Designing a minibinder against the Stn1 N-terminal domain

The target was the CST complex subunit Stn1 N-terminal domain-containing protein from Rhodotorula.

Target sequence: MPLPQGVPTSPAQLCLLSSLPPAHSTQPPRVRLVGRVIAYDPEHALALLADGPHGVVVDLSLVLFHQGPAAPRPKDRLMLTGELVLREAPLPLPEVDSSLPPTSTTSPEVDPRVVLVAERSQQCEELDMERWREAVRAVREHGALARGD

Starting binder sequence: MESLSEIINLFLKFLDFKEYKGSKEEIEEILREFKEKIKKFKGKIGEVLFELLDLLDEIFDKNN

Predicted structure:
């Protein structure tokens, strides 16, 4: 169990929704990523986060407990830190707001067995996403070379 | 090499300490070590990591 108040002992990996590391049931990787909220189920504190055609289900229970109960709003851009947990059974996906038109651009590909259990959330509307994506790709590319695979 | 991996890990550790509001002394020490190691490294990774610091600076400061 991660410590709810202390600094984690293992740093979060930067990643993009387009290239998430494999989720794991008992040793989930910690990640830091960015996306927009396109759906939220307040009963279960589950959000659907998207960046283009890619998405992930996010469990915000810990964020609401530690950072306060303010629910995310549709289209909020969030930077999230948390663990990518592989679930035994798929989650029901939060429903996208019915006021948004149903199109392929609002229906990202999501693995319903993967949930990001978020530890921290930051609003980042002003973040330059093209610069962010380019920088994260570069760090991940250099990190792979350093591991010597 | 291990020094590149150490640099990236120090950077990622710095981000966690900033977000979780670790002690000022610890944050400054991590940043100092990071800057010292990045000076010795040739290549574009330093520019990328400083770009990331620039992108993230306003986000982290807004939440203080």

Every structure described here, and every gain, loss or lack of change in binding, is a computational estimate rather than a measurement.

Mutant 1. K13R+Y20F changed the binder's first helix. K13 had only grazed target P11, while Y20 had rested against target G6, V7, P8 and R120 and hydrogen-bonded to E119. The predicted effect on binding was favorable, and this became the best design so far. R13 packed against P11, and F20 kept V7, P8 and R120 while trading the hydrogen bond to E119 for packing. The tyrosine hydroxyl thus seemed dispensable, and arginine may have offered the proline more surface, though the gain could not be assigned to either mutation.

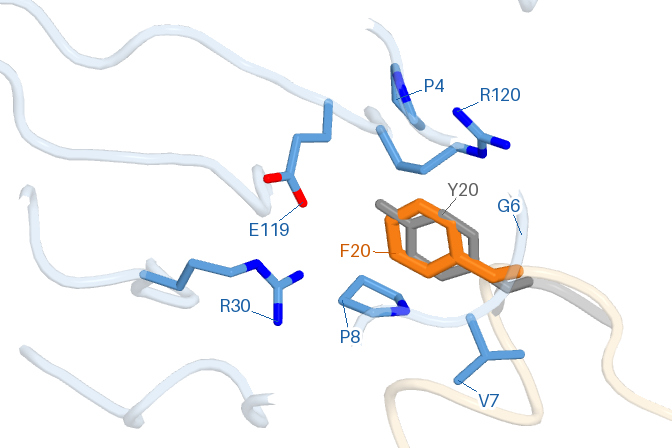
Y20F is shown among target P4, G6, V7, P8, R30, E119 and R120, with the old side chain gray, the new one orange and target residues blue. The close-ups each come from a single predicted structure, whose polar contacts are dashed; the description keeps to bonds found in a majority of the models.

Mutant 2. L4F+L49Y enlarged two binder leucines: L4 in the first helix, which had lain against target H142, and L49 in the third, which had hardly reached target V139. By the prediction, the pair left the binder holding the target less tightly, and it was dropped. F4 still met H142, and Y49 packed on V139 and H142 and hydrogen-bonded to the histidine. Elsewhere, however, binder E19 lost its hydrogen bonds to target T81 and Q122, and binder L12 lost target L14. The larger rings may have won local contacts at the expense of the overall fit.

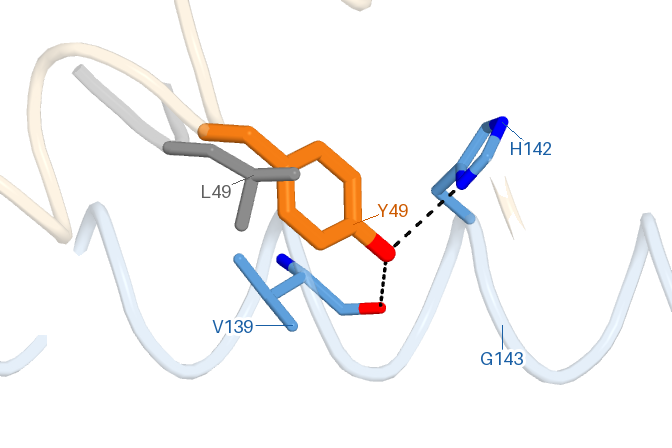
L49Y is shown beside target V139, H142 and G143.

Mutant 3. L12M+F20L altered two first-helix residues. L12 had packed against target P11 and L14, and F20 against target V7, P8, E119 and R120. The pair greatly weakened the modelled interaction and was discarded. M12 kept only L14, and L20 made no lasting contact with the target. Leucine probably lacked the reach and flat face needed to span the target's N-terminal loop and the strand carrying R120, although L12M may have shared the blame.

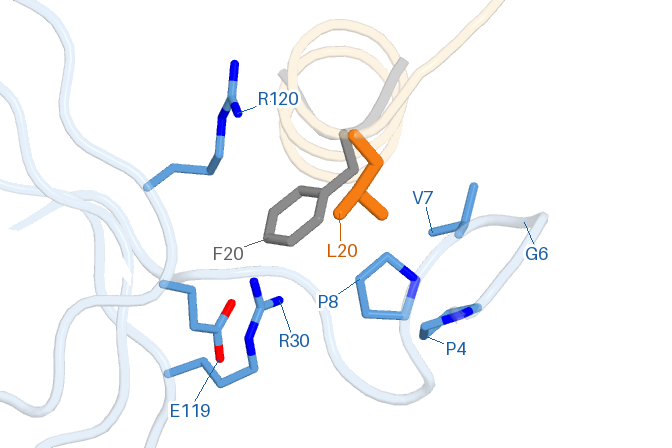
F20L is shown among target P4, G6, V7, P8, R30, E119 and R120.

Mutant 4. F20W+K62H replaced the ring lying on target V7, P8, E119 and R120, along with a third-helix lysine that had formed a salt bridge with target E126. Against the target, this made for an essentially unchanged binder in the prediction, so the best design so far stood. W20 kept all the phenylalanine's partners and added G6, whereas H62 had no stable partner. The site evidently had room for a larger ring. Either both mutations mattered little, or a gain at one offset a loss at the other.

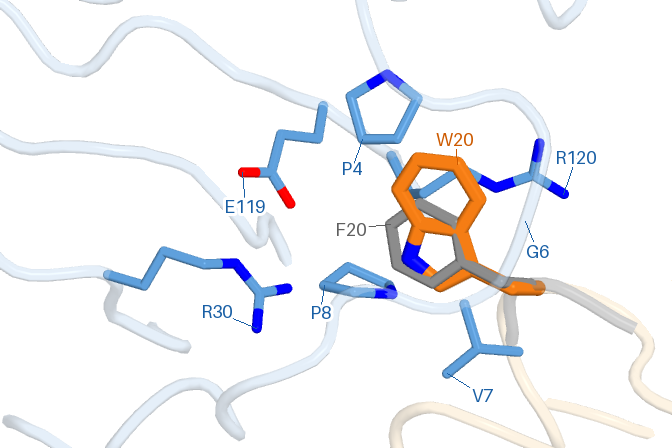
F20W is shown among target P4, G6, V7, P8, R30, E119 and R120.

Mutant 5. L12F+N63L changed the binder leucine that contacted target P11 and L14, and the asparagine near the binder's C terminus that lay on target Q122 and hydrogen-bonded to the backbone of Q123. With both in place, predicted affinity fell sharply, and neither was kept. The complex could not be modelled reliably, so there were no new contacts to interpret. A rigid ring may have crowded position 12, and leucine's side chain cannot make hydrogen bonds, but the two explanations could not be separated.

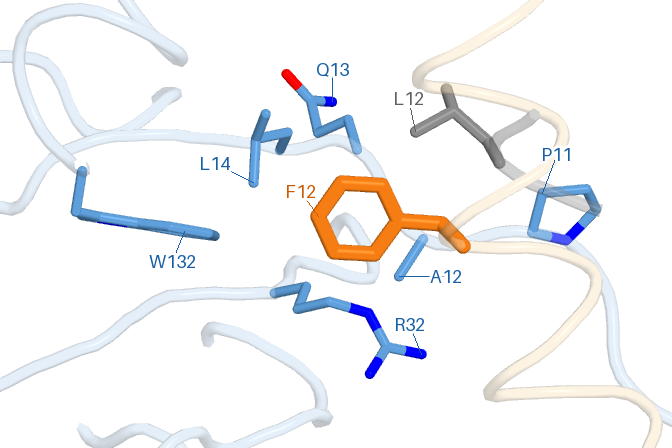
L12F is shown near target P11, A12, Q13, L14, R32 and W132.

Mutant 6. F17Y added a hydroxyl to a first-helix ring whose only partner had been target V7. It likely left complex formation unaffected, according to the prediction, and was not adopted here. Y17 packed on V7 as before. The hydroxyl found no hydrogen-bonding partner on the target, which plausibly explained why it made so little difference.

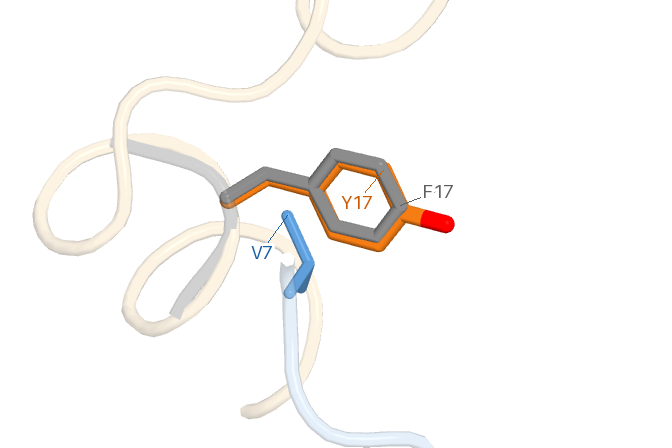
F17Y is shown next to target V7.

Mutant 7. F17M swapped the same ring, still resting on target V7, for a flexible sulfur-containing chain. The computed effect on binding was about nil, and F17 stayed. M17 also packed against V7. Since three different side chains had served about equally, this contact seemed to need some nonpolar surface but no particular shape.

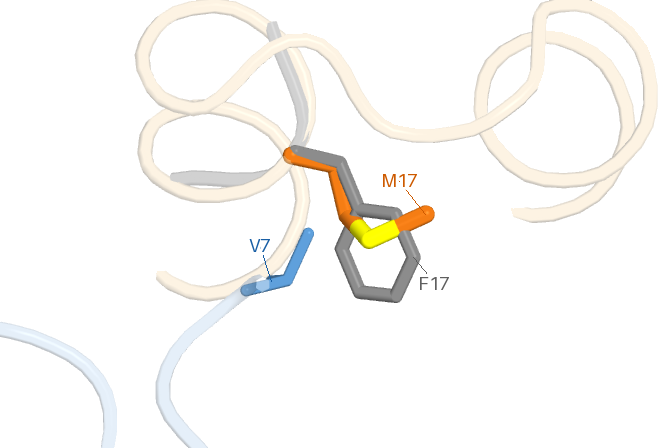
F17M is shown next to target V7.

Mutant 8. L49N+L55M changed two leucines in the binder's third helix. L49 had only brushed target V139, while L55 had packed against target L127 and R131. In the prediction, the pair left the binder gripping far less tightly, and it was set aside. No dependable binding arrangement emerged. Asparagine is polar and a poor helix former, so it might have unsettled the binder itself, but this mutant alone could not show which mutation was responsible.

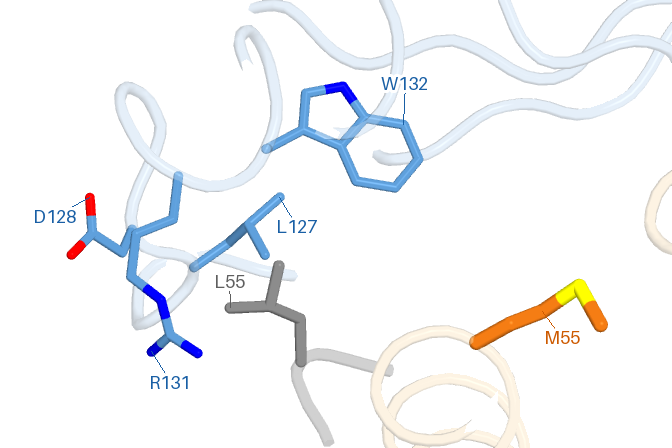
L55M is shown near target L127, D128, R131 and W132, with the mutant laid onto the earlier design's pose.

Mutant 9. D16A removed a first-helix carboxylate that had formed salt bridges with target R30 and R32 and a hydrogen bond to the backbone of A12. It severely weakened the predicted interaction and was rejected. The binder no longer settled into a trustworthy position on the target. Alanine can neither balance the arginines' charge nor accept a hydrogen bond with its side chain. Because this was a lone mutation, it gave good grounds to infer that D16 anchored the interface.

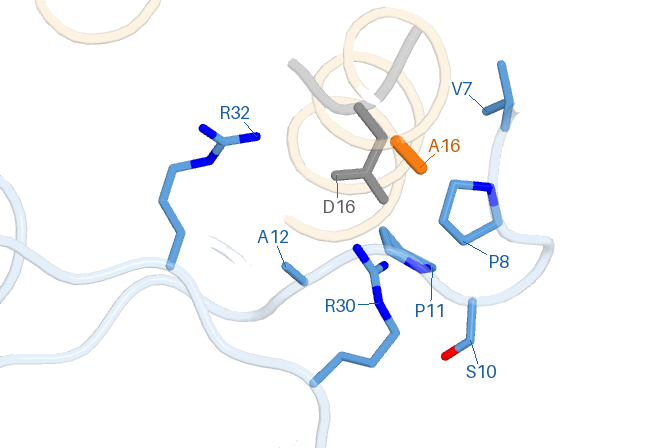
D16A is shown near target V7, P8, S10, P11, A12, R30 and R32, with the mutant laid onto the earlier design's pose.

Mutant 10. L55M, this time alone, replaced the leucine lying against target L127 and R131. It made for a better predicted binder and became the best design so far. M55 retained both contacts and also reached target W132, probably because its longer, unbranched chain could bend toward the indole ring. This also pointed to L49N as the likely trouble in mutant 8: a residue that scarcely meets the target can still matter, perhaps by supporting the binder's fold.

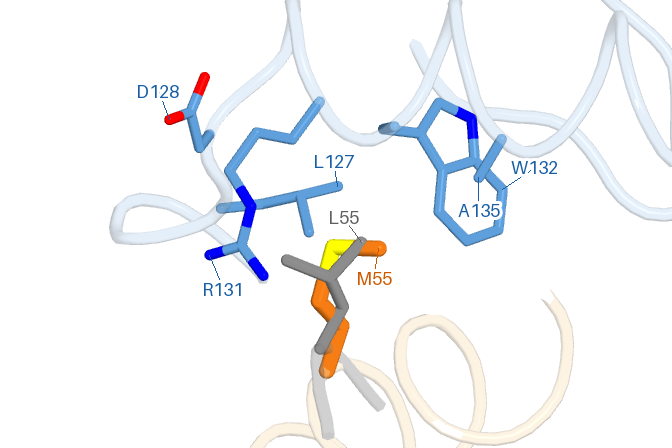
L55M is shown among target L127, D128, R131, W132 and A135.

Mutant 11. L15D+D16E changed neighbors in the first helix. L15 had packed on target R32, and D16 had engaged target R30, R32 and the A12 backbone. With this pair, expected affinity dropped steeply, and it was not carried forward. D15 formed salt bridges with R32 and R120, while E16 kept R30 and A12 but lost R32. The binder shifted, and its E19 lost contact with target R32, T81 and R120. The added acid may have competed with an existing network for the same arginines, and the longer glutamate may have fitted less well.

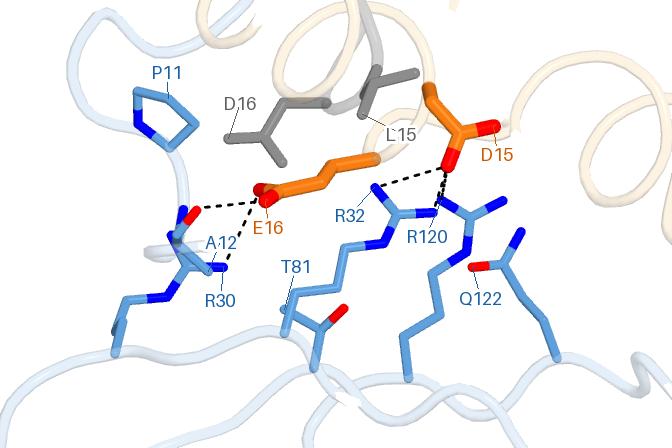
L15D+D16E is shown among target P11, A12, R30, R32, T81, R120 and Q122.

Mutant 12. I59V shortened a third-helix side chain that had contacted target M79, Q122 and C124. Complex formation was predicted to be largely unaffected, and I59 was retained. V59 still met Q122 and C124 but no longer reached M79, suggesting that this extra contact contributed little.

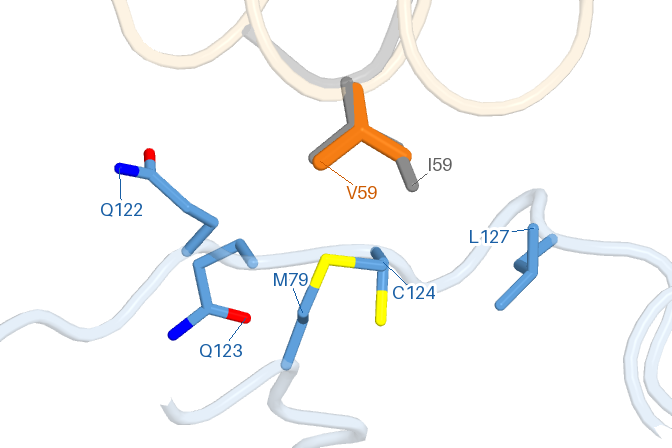
I59V is shown among target M79, Q122, Q123, C124 and L127.

Mutant 13. L12Q+G22A changed the first-helix leucine that lay on target P11 and L14, and a loop glycine that had just skimmed target V7. The modelled effect on binding was favorable, giving a new best design so far. Q12 packed on target Q13 and L14 and hydrogen-bonded to the L14 backbone, while A22 met target P4. Binder F11 and L15 also picked up L14, and binder R13 gained a hydrogen bond to the backbone of target T9. Glutamine probably suited a loop with exposed backbone groups, and alanine added a small nonpolar contact, but neither was tested alone.

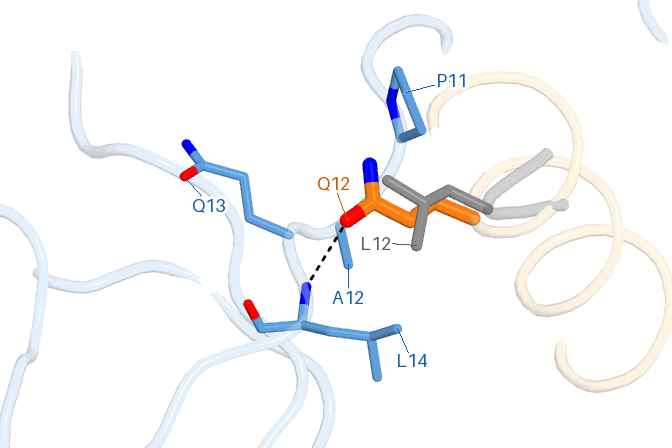
L12Q is shown beside target P11, A12, Q13 and L14.

Mutant 14. L52M replaced a third-helix leucine that had sat against target W132 and A135. It probably left the binder holding on less tightly, as computed, so L52 stayed. M52 kept both partners and added target L14, but binder I59 and F60 both lost target M79. The longer chain may have disturbed how the end of the helix was seated. The substitution that had helped at position 55 did not transfer to the neighboring turn.

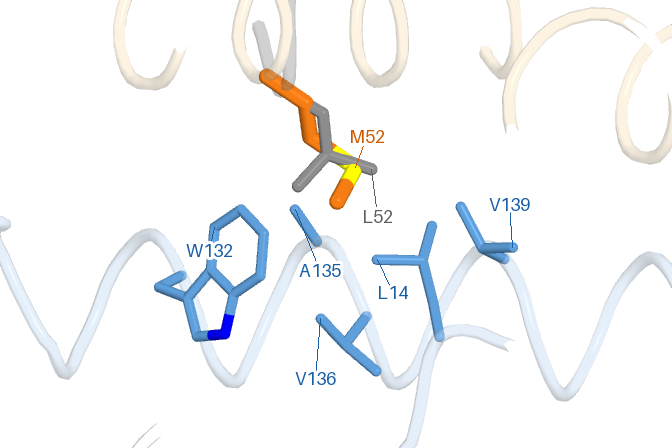
L52M is shown among target L14, W132, A135, V136 and V139.

Mutant 15. M1Y+L15D changed the binder's first residue, which had made only glancing contact with target A146, and L15, which had packed on target L14 and R32 and made a backbone hydrogen bond to R32. The pair greatly weakened the predicted interaction and was abandoned. Y1 found no consistent contact. D15 again formed salt bridges with R32 and R120, and again the binder moved, this time losing the hydrogen bonds from Q12 and R13 to the target's N-terminal loop. Two large losses with L15D in common made it the likely cause, although it was never isolated.

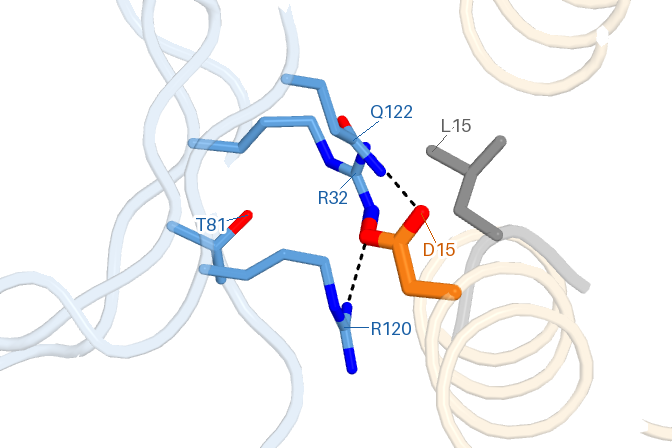
L15D is shown near target R32, T81, R120 and Q122, with the old binder laid onto the new pose.

Mutant 16. F17Y+L56V changed the first-helix ring, which by now touched target M1, P4 and V7, and a third-helix leucine that had packed on target M79 and W132. Together they made for a better binder in the prediction, and both were kept. Y17 retained P4 and V7, V56 retained only W132, and binder L15 lost its backbone hydrogen bond to target R32. These contacts did not explain the gain. F17Y had been neutral in mutant 6, which hinted at L56V, but the surrounding sequence had changed since then.

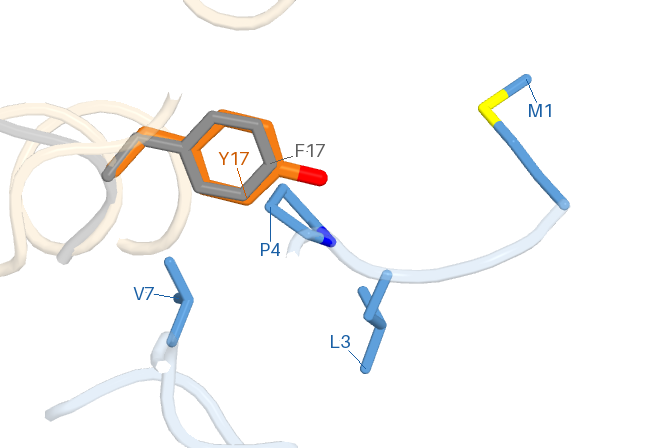
F17Y is shown near target M1, L3, P4 and V7.

The best design overall was mutant 16, carrying L12Q+K13R+F17Y+Y20F+G22A+L55M+L56V. It was predicted to bind far better than the starting design, with a confidently modelled interface.

Final binder sequence: MESLSEIINLFQRFLDYKEFKASKEEIEEILREFKEKIKKFKGKIGEVLFELLDMVDEIFDKNN

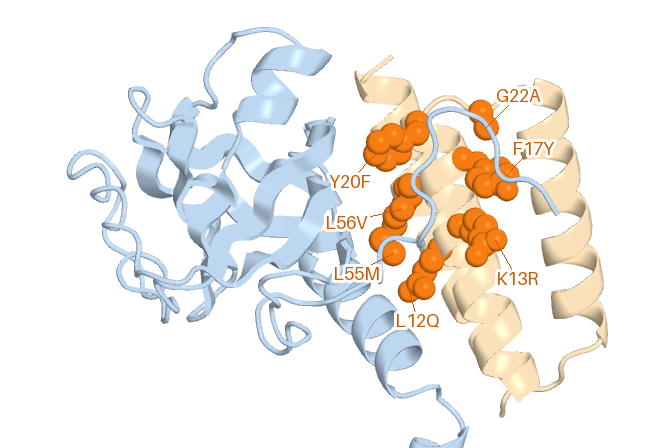
The whole final complex is shown with the target pale blue, the binder pale orange and the side chains that differ from the start as orange spheres.

On the binder's first helix, the predictions favored aspartate at 16, facing target R30, R32 and the A12 backbone, with E19 completing the polar network and leucine retained at 15. Position 20 appeared to need an aromatic ring across target V7, P8, E119 and R120, whereas 17 accepted several side chains with nonpolar surface. Glutamine at 12, arginine at 13 and alanine at 22 suited the target's N-terminal loop, though each arrived with another mutation.

On the third helix, the predictions favored nonpolar side chains of well-matched size around target W132: leucine at 52, methionine at 55 and, less certainly, valine at 56, with isoleucine or valine at 59. They argued against removing the acid at 16 or putting methionine at 52. From paired mutations, they also cautioned against aspartate at 15, leucine at 20, and asparagine or tyrosine at 49. New contacts, even salt bridges, were not favored when they came at the cost of the interface already in place.